Target, the co-chaperone HscB from Enterobacteriaceae: MDYFTLFGLPAQYPIDLQALTIRFQDLQRQYHPDKFASGTQAEQLAAVSHSATINQAWQTLRHPLARAEYLLSLHGFDLASEQHTGTRHGVSDGTAGTARRAG

Starting antibody Fv: VH: EVQLLESGGGLVQPGGSLRLSCAASGFIFSVLAMSWVRQAPGKGLEWVSAISGSGSSTYYADSVKGRFTISRDNSKNTLYLQMNSLRAEDTAVYYCAKAYFDWEPFYFWGQGTLVTVSS VL: DIVMTQSPDSLAVSLGERATINCKSSQSLSDSDDEINDLAWYQQKPGQPPKLLIYWDLPRDSGVPDRFSGSGSGTDFTLTISSLQAEDVAVYYCQQFFTFPWTFGQGTKVEIK

Predicted structure:
């Protein structure tokens, strides 16, 4: 499942950022690992992995360069050094997601 | 339900030390970043420190760097703030805070614990 | 560090009237003009921890009344309370979450006139 399908958006460069943000917040509310705190360890880890995928998809589509690179990758183009975007701190290292940080 | 409970506040003399604890429940503590935020009486909010889920990355405000150490014990679901060389300006209510996920704003806050640094 | 400056420091508004709080950042809170800005607004009532109201220009969920809205871009941001209610008496803080260290504005106290 590609990131556009995950958010229920058309696979194109022009994007409705407000719709994207609303869908991200809904998905995070629905699949956040906090909803599975009483589950098995396997269920909790799966929830963490799914939430990390949602977050990675969000970070990819909200940034114009990353969105364009991702869209190209869906059509078989691989740009050298994907994810050349700005960064910030605030990393959850348990999910292995890429965080923006100031550099 | 997410719950954050701070403890370890109290009265301490300048130059003294204190360790704050934050007991966490209702989420997978080991995978999410945590922060300390403080508020001096009658003053605004100041972010103090953050730590990654594993504890491998730590961040500090310039006002506390070198004096405070953030840490966590993921087996006990507990966040810590070791405060050394305390000064009067460190007098504040200290909050434990987290977001839903990393790089989001603080959605969950504890009730705070008061630290008073006074001779 | 990104400095967040709120204006005014305090604001008195008649019940049912509009309250407007401004927040200015010392630098952009996004990597490009086509991005959503990493700014949040908090409400704090006496003796309580802060409560998150708005981030990414939207309420977190339906628990925040519709009278609260956020707007702005670049370095200039606004929190608007369209019709002030008695329960809205509080101190309001803006916060950038674009880069460490996270920083807050100094706060704006909102009172009924």
């Amino acid at each position: 499942m590609d990131y556009f399908t995950l958010f229920g958006l058309p696979a194109q460069y022009p994007i409705d950022l407000q719709a994207l943000t609303i869908r991200f917040q809904d998905l995070q509310r629905q699949y956040h690992p906090d909803k599975f705190a009483s589950g098995t360890q396997a269920e909790q880890l799966a929830a963490v992995s799914h939430s990390a995928t949602i977050n990675q998809a969000w970070q990819t589509l909200r940034h114009p360069l990353a969105r364009a690179e991702y869209l190209l990758s869906l059509h078989g183009f691989d740009l050298a050094s994907e994810q050349h975007t700005g960064t910030r701190h605030g990393v959850s290292d348990g999910t292995a997601g890429t965080a923006r940080r100031a550099g | 339900e997410v719950q954050l409970l701070e403890s370890g506040g109290g009265l301490v003399q300048p130059g003294g030390s204190l360790r704050l604890s934050c007991a966490a429940s209702g989420f997978i503590f080991s995978v999410l970043a945590m922060s300390w935020v403080r508020q001096a009486p009658g003053k605004g909010l100041e972010w103090v420190s953050a730590i990654s889920g594993s504890g491998s990355s730590t961040y500090y405000a310039d006002s506390v760097k070198g004096r405070f150490t953030i840490s966590r014990d993921n087996s006990k679901n507990t966040l810590y703030l070791q405060m050394n060389s305390l000064r009067a300006e460190d007098t504040a209510v200290y909050y434990c805070a987290k977001a839903y996920f990393d790089w989001e704003p603080f959605y969950f806050w504890g009730q705070g614990t008061l630290v008073t640094v006074s001779s | 560090d990104i400095v967040m400056t709120q204006s005014p420091d305090s604001l008195a508004v008649s019940l049912g009237e509009r309250a407007t709080i401004n927040c200015k950042s010392s630098q952009s809170l996004s990597d490009s003009d086509d991005e959503i800005n990493d700014l949040a607004w908090y409400q704090q009532k006496p003796g309580q921890p802060p409560k998150l109201l708005i981030y990414w220009d939207l309420p977190r969920d339906s628990g925040v009344p519709d009278r609260f809205s956020g707007s702005g871009s670049g370095t200039d941001f606004t929190l608007t309370i369209s019709s002030l209610q008695a329960e809205d008496v509080a101190v309001y803080y803006c916060q950038q979450f674009f880069t460490f260290p996270w920083t807050f504005g100094q706060g704006t106290k909102v009172e009924i006139k």

The site lay mostly on HscB's helices. The VL loops met Leu17, Thr21, Phe24, Trp58 and Arg62, while the VH loops reached His32, Val48, Asn55 and the target's C-terminal tail. Antibody residues are marked VH or VL and numbered sequentially along each chain; unmarked residues belong to HscB. All structures and binding changes were computed, and none was measured at the bench.

Round 1 evaluated the framework edit VL Y55I, which gave a binder predicted to be tighter than the starting design. Both side chains only grazed Gln25, so the benefit was probably indirect, with the smaller isoleucine letting nearby loops settle. VH Tyr100 gained packing on Gln28 and VL Ile36 on Trp58, although VL Asp38 lost its salt bridge to Arg88. This variant became the working design.

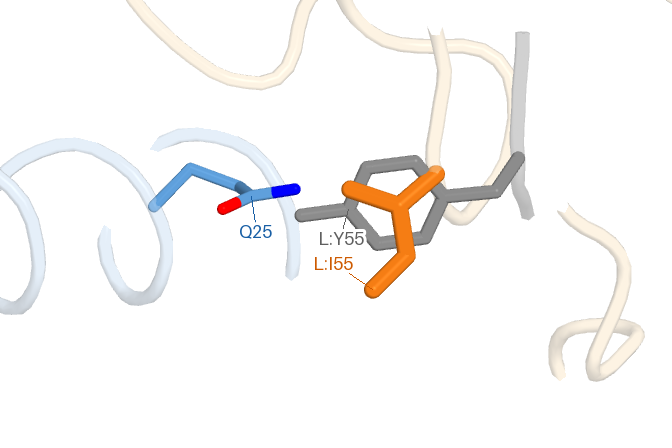
VL Y55I beside Gln25, with the old side chain gray, the new one orange and target residues blue. The close-ups each come from a single predicted structure, whose polar contacts are dashed; the text goes by what most predictions agree on, which may be fewer bonds.

Introduced together in round 2, VH I28Y and VH E104Q were a predicted improvement, and both were kept. In CDR-H1, VH Ile28 had packed on Gln44, whereas tyrosine covered the hydrophobic Leu45 and Val48. In CDR-H3, VH Glu104 had scarcely reached Phe24 and Asn55, whereas glutamine, able both to donate and to accept, hydrogen-bonded to Gln28 and Asn55. The pose shifted, and CDR-H2 gave up hydrogen bonds to Asp93. Neither edit could be credited alone.

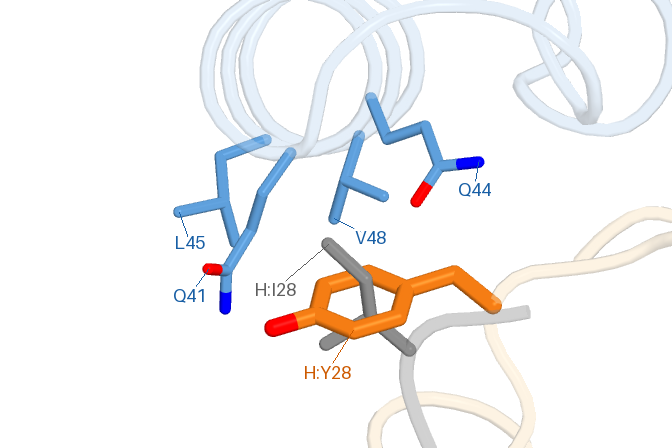
VH I28Y with Gln41, Gln44, Leu45 and Val48.

For VL F97W with VL F98W, in round 3, the model expected binding to fall sharply. In CDR-L3, VL Phe98 had packed on Arg100 and VL Phe97 had brushed it. The variant could not be placed reliably on the target, perhaps because two larger rings crowded the loop. The pair was dropped.

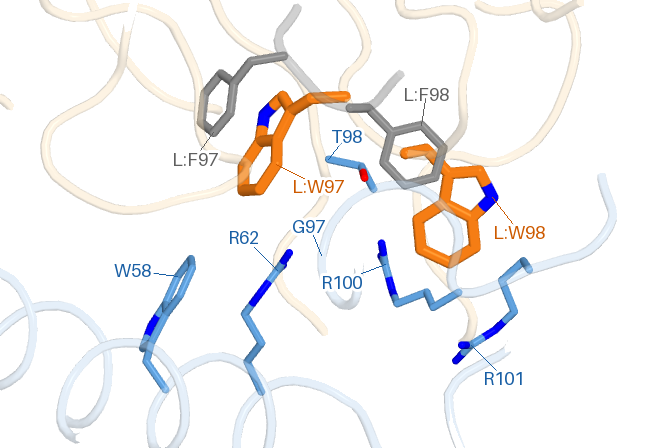
VL F97W and F98W with Trp58, Arg62, Gly97, Thr98, Arg100 and Arg101.

Engineered into CDR-L1 in round 4, VL I36T greatly loosened predicted binding and was discarded. The isoleucine had packed against Leu17 and Trp58 while its backbone hydrogen-bonded to Arg62. No dependable pose emerged with threonine, which was probably too small and polar for this hydrophobic patch.

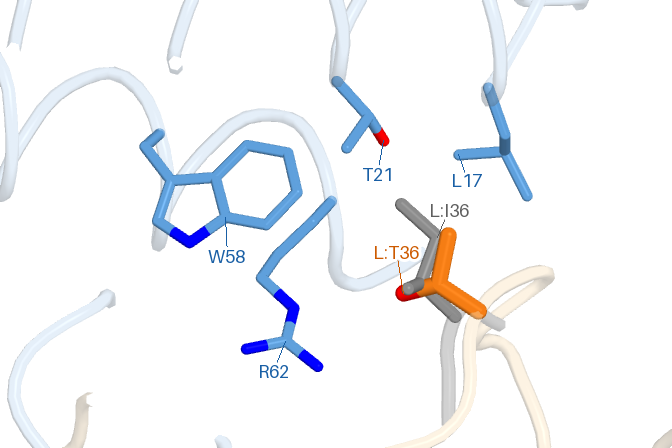
VL I36T overlaid on the earlier pose, with Leu17, Thr21, Trp58 and Arg62.

With VL D34P, in round 5, predicted affinity fell steeply, and the edit was rejected. The aspartate had made only glancing contact with Leu17, yet the variant's placement was uncertain. Contacts did not explain this; proline's constrained backbone may have distorted CDR-L1.

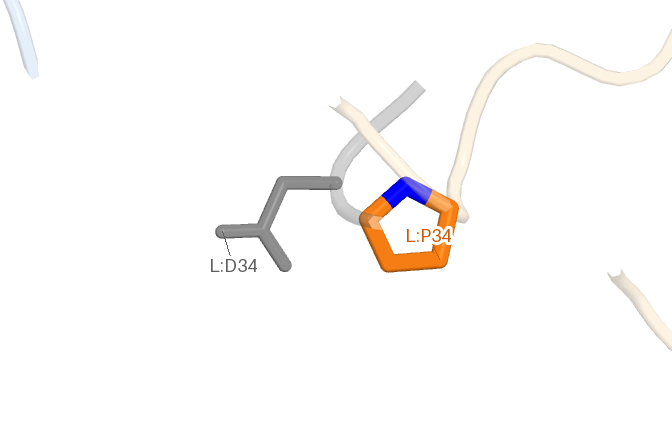
VL D34P overlaid on the earlier pose, with no target residue near enough to draw.

Round 6 tested VL I36F, which gave a much looser predicted binder and was set aside. Phenylalanine still packed on Leu17 and Trp58, but packing on Arg62 replaced the backbone hydrogen bond. The pose moved, and VL Glu35 lost its hold on His63, though VL Asp34 gained a salt bridge to Arg62. Together with round 4, this suggested that the patch selected for shape as well as hydrophobicity.

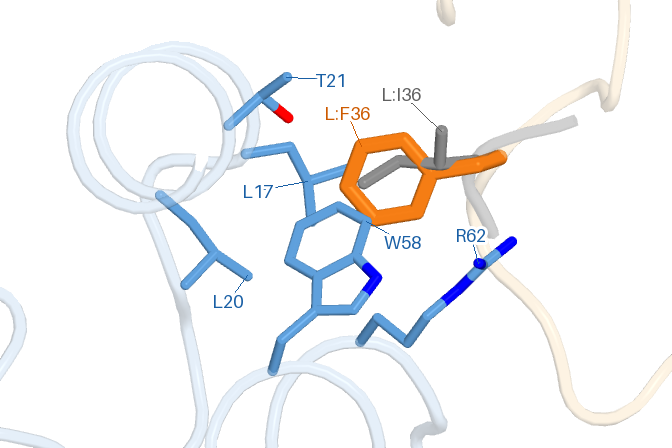
VL I36F with Leu17, Leu20, Thr21, Trp58 and Arg62.

Introduced in round 7, VL D38N was a large predicted setback and was not kept. This CDR-L1 aspartate had formed a salt bridge with Arg62; asparagine offered only a hydrogen bond, and the pose shifted. Since the two are nearly the same size, the negative charge was probably what mattered.

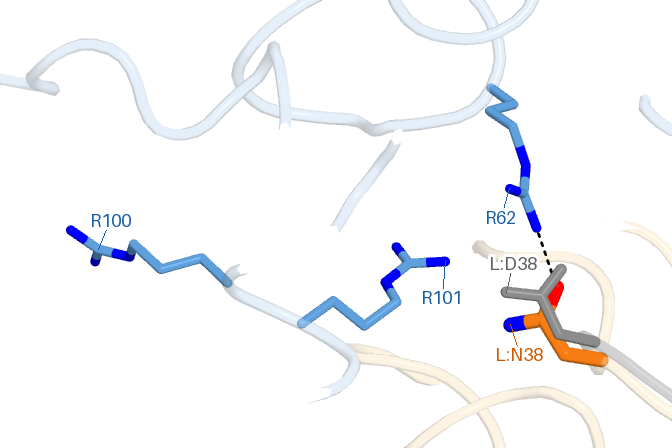
VL D38N with Arg62, Arg100 and Arg101.

For VL D34H with VL W56F, in round 8, binding was expected to drop markedly, and both were dropped. Histidine, like aspartate, merely skimmed Leu17. In CDR-L2, VL Trp56 had spanned Thr21, Phe24 and Trp58, but the smaller phenylalanine missed Phe24, and the pose changed. Reduced aromatic packing was a plausible cause, although the histidine could have contributed.

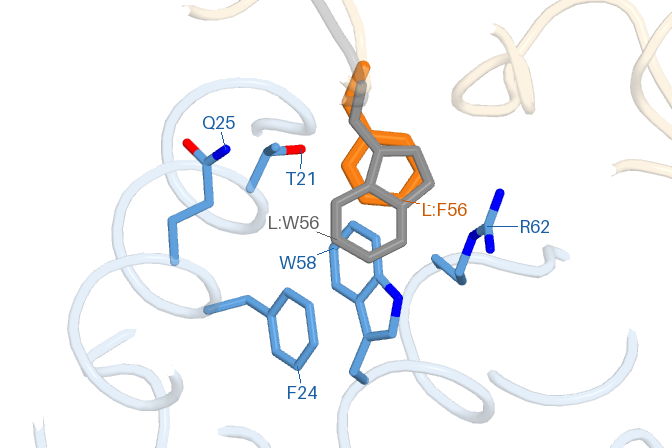
VL W56F with Thr21, Phe24, Gln25, Trp58 and Arg62.

Engineered into the working design in round 9, VH Y100W and VL F98Y roughly preserved predicted binding. The CDR-H3 tryptophan retained tyrosine's packing on Gln28 and His32, adding Arg29 and a hydrogen bond to the Gln28 backbone. VL Tyr98 packed on Arg101 instead of Arg100. In the shifted pose, VH Lys98 lost its salt bridge to Asp34, possibly offsetting the gains. Neither edit was adopted.

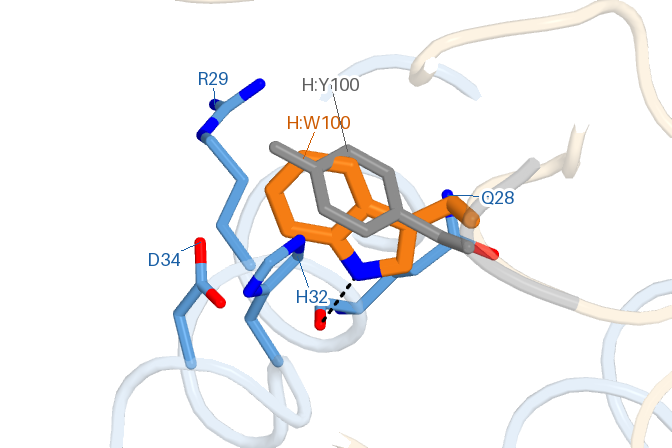
VH Y100W with Gln28, Arg29, His32 and Asp34.

With VH Y28L, in round 10, predicted affinity stayed about where it was. The pose shifted, and leucine packed on Gln44 in place of Leu45 and Val48. The tyrosine was retained, although its ring appeared dispensable.

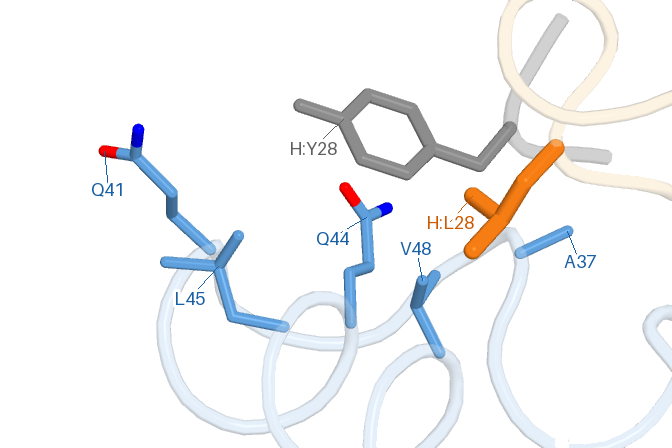
VH Y28L with Ala37, Gln41, Gln44, Leu45 and Val48.

Round 11 evaluated VH K98R, at the base of CDR-H3, which gave a tighter predicted binder and joined the working design. Arginine kept lysine's salt bridge to Asp34, and its longer reach and planar guanidinium group may have allowed a better fit. As the pose adjusted, the VH Tyr100 backbone hydrogen-bonded to His32 and VH Phe101 gained Pro33 and Ser51. VH Gln104 lost its bond to Asn55, and VH Val2 its packing on Asp34.

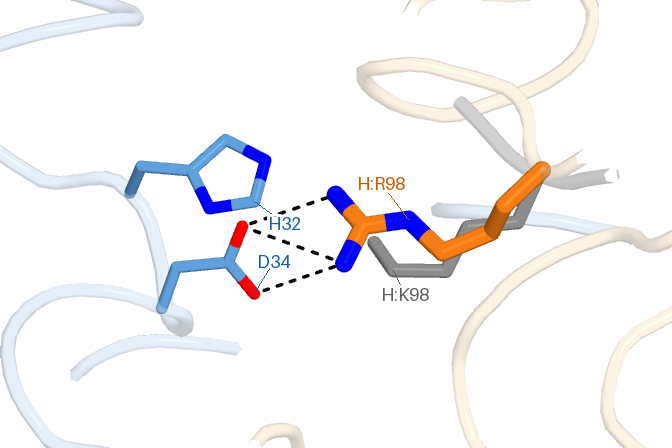
VH K98R with His32 and Asp34.

Introduced in round 12, VH F101T was a severe setback for predicted binding and was rejected. This CDR-H3 ring had packed against His32, Pro33, Ser51, Asn55 and Ala96. Threonine packed only on Gln28 and hydrogen-bonded to Asn55. That bond, and renewed CDR-H2 bonds to Asp93, apparently could not replace a large buried surface.

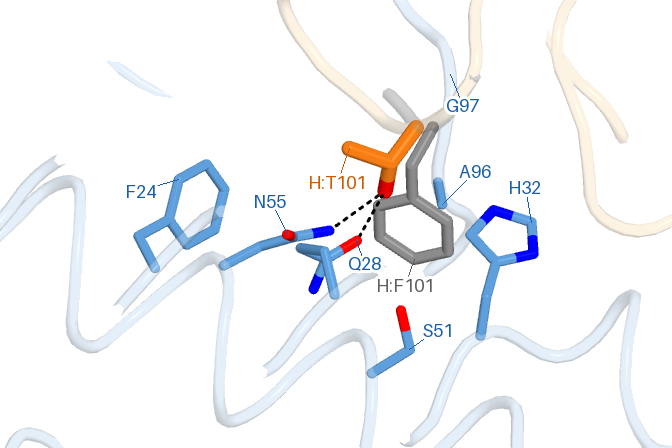
VH F101T with Phe24, Gln28, His32, Ser51, Asn55, Ala96 and Gly97.

For VH Y28L, retried in round 13 with VH Arg98 present, the model expected binding to hold. Leucine kept Gln44 but gave up Leu45 and Val48, again suggesting that the broader coverage added little. The tyrosine stayed.

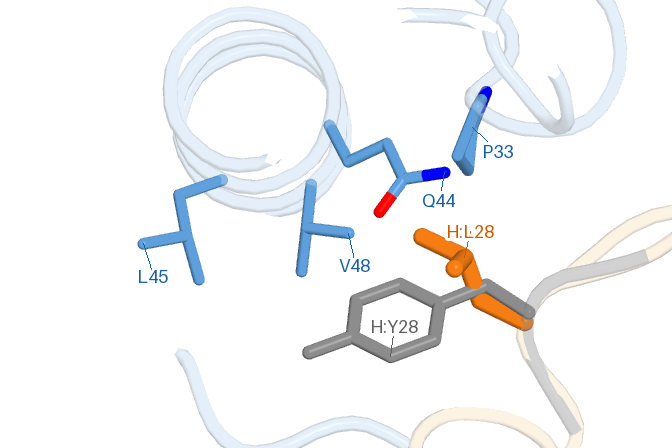
VH Y28L with Pro33, Gln44, Leu45 and Val48.

Engineered together in round 14, VH L32Y and VH Q104E greatly weakened predicted binding and were discarded. In CDR-H1, VH Leu32 had lightly touched Asp34 and Ala96; tyrosine packed on His32 and hydrogen-bonded to it and Asp34. VH Glu104 kept glutamine's bond to Gln28. However, VH Phe101, VH Asp102 and VH Trp103 lost packing on Ala96, Asn55 and Gly97, respectively. Either the added bulk or the restored charge could have disturbed CDR-H3.

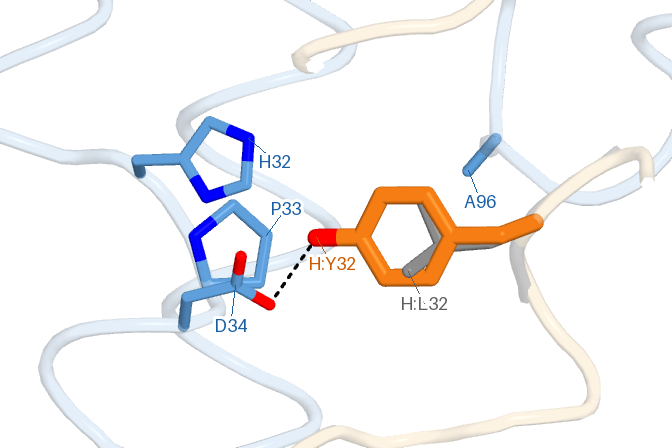
VH L32Y with His32, Pro33, Asp34 and Ala96.

With VL S32D, in round 15, predicted affinity was essentially unchanged, and the edit was not adopted. The CDR-L1 serine had just reached Pro64, and aspartate packed on it, but proline offered the new charge no partner.

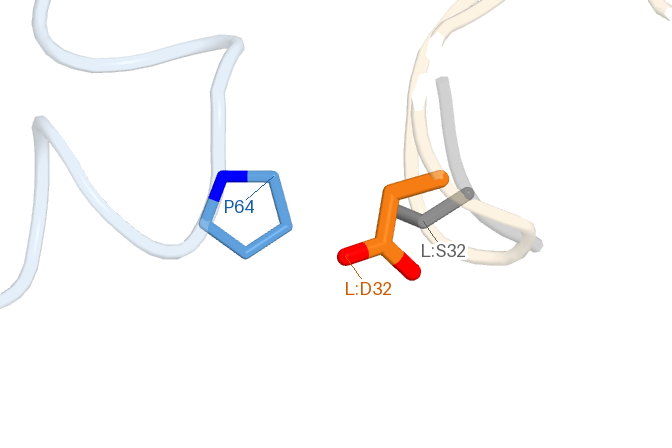
VL S32D beside Pro64.

The best design overall was therefore that of round 11, carrying VL Y55I and VH I28Y, E104Q and K98R. It was predicted to bind far better than the starting Fv, through a confidently modelled interface.

Final design: VH: EVQLLESGGGLVQPGGSLRLSCAASGFYFSVLAMSWVRQAPGKGLEWVSAISGSGSSTYYADSVKGRFTISRDNSKNTLYLQMNSLRAEDTAVYYCARAYFDWQPFYFWGQGTLVTVSS VL: DIVMTQSPDSLAVSLGERATINCKSSQSLSDSDDEINDLAWYQQKPGQPPKLLIIWDLPRDSGVPDRFSGSGSGTDFTLTISSLQAEDVAVYYCQQFFTFPWTFGQGTKVEIK

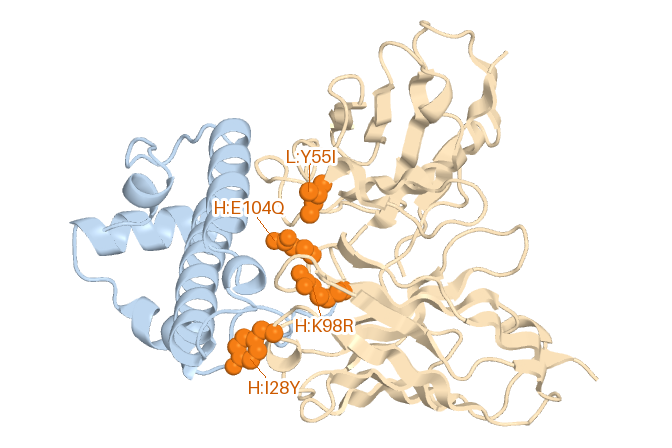
The final complex, with HscB pale blue, the Fv pale orange and the changed side chains as orange spheres.

Against HscB, the predictions favored hydrophobic anchors of the right size flanked by complementary charges. The clearest anchors were VL Ile36 on Leu17 and Trp58, and VH Phe101 between His32 and Asn55; VL Trp56 on Thr21, Phe24 and Trp58 was probably another. Arg62 called for a carboxylate at VL 38, and Asp34 was better served by arginine than lysine at VH 98. Isoleucine was preferred to tyrosine at VL 55. Glutamine at VH 104, facing Gln28, also appeared suitable, though it was never tested alone. VH 28 accepted tyrosine or leucine, and VL 32 serine or aspartate.

The predictions argued against small polar residues at the anchors, an aromatic ring at VL 36, neutralizing VL Asp38, proline at VL 34 and paired tryptophans at VL 97 and 98. Added contacts were no guarantee of better predicted binding, especially when established ones were lost in exchange.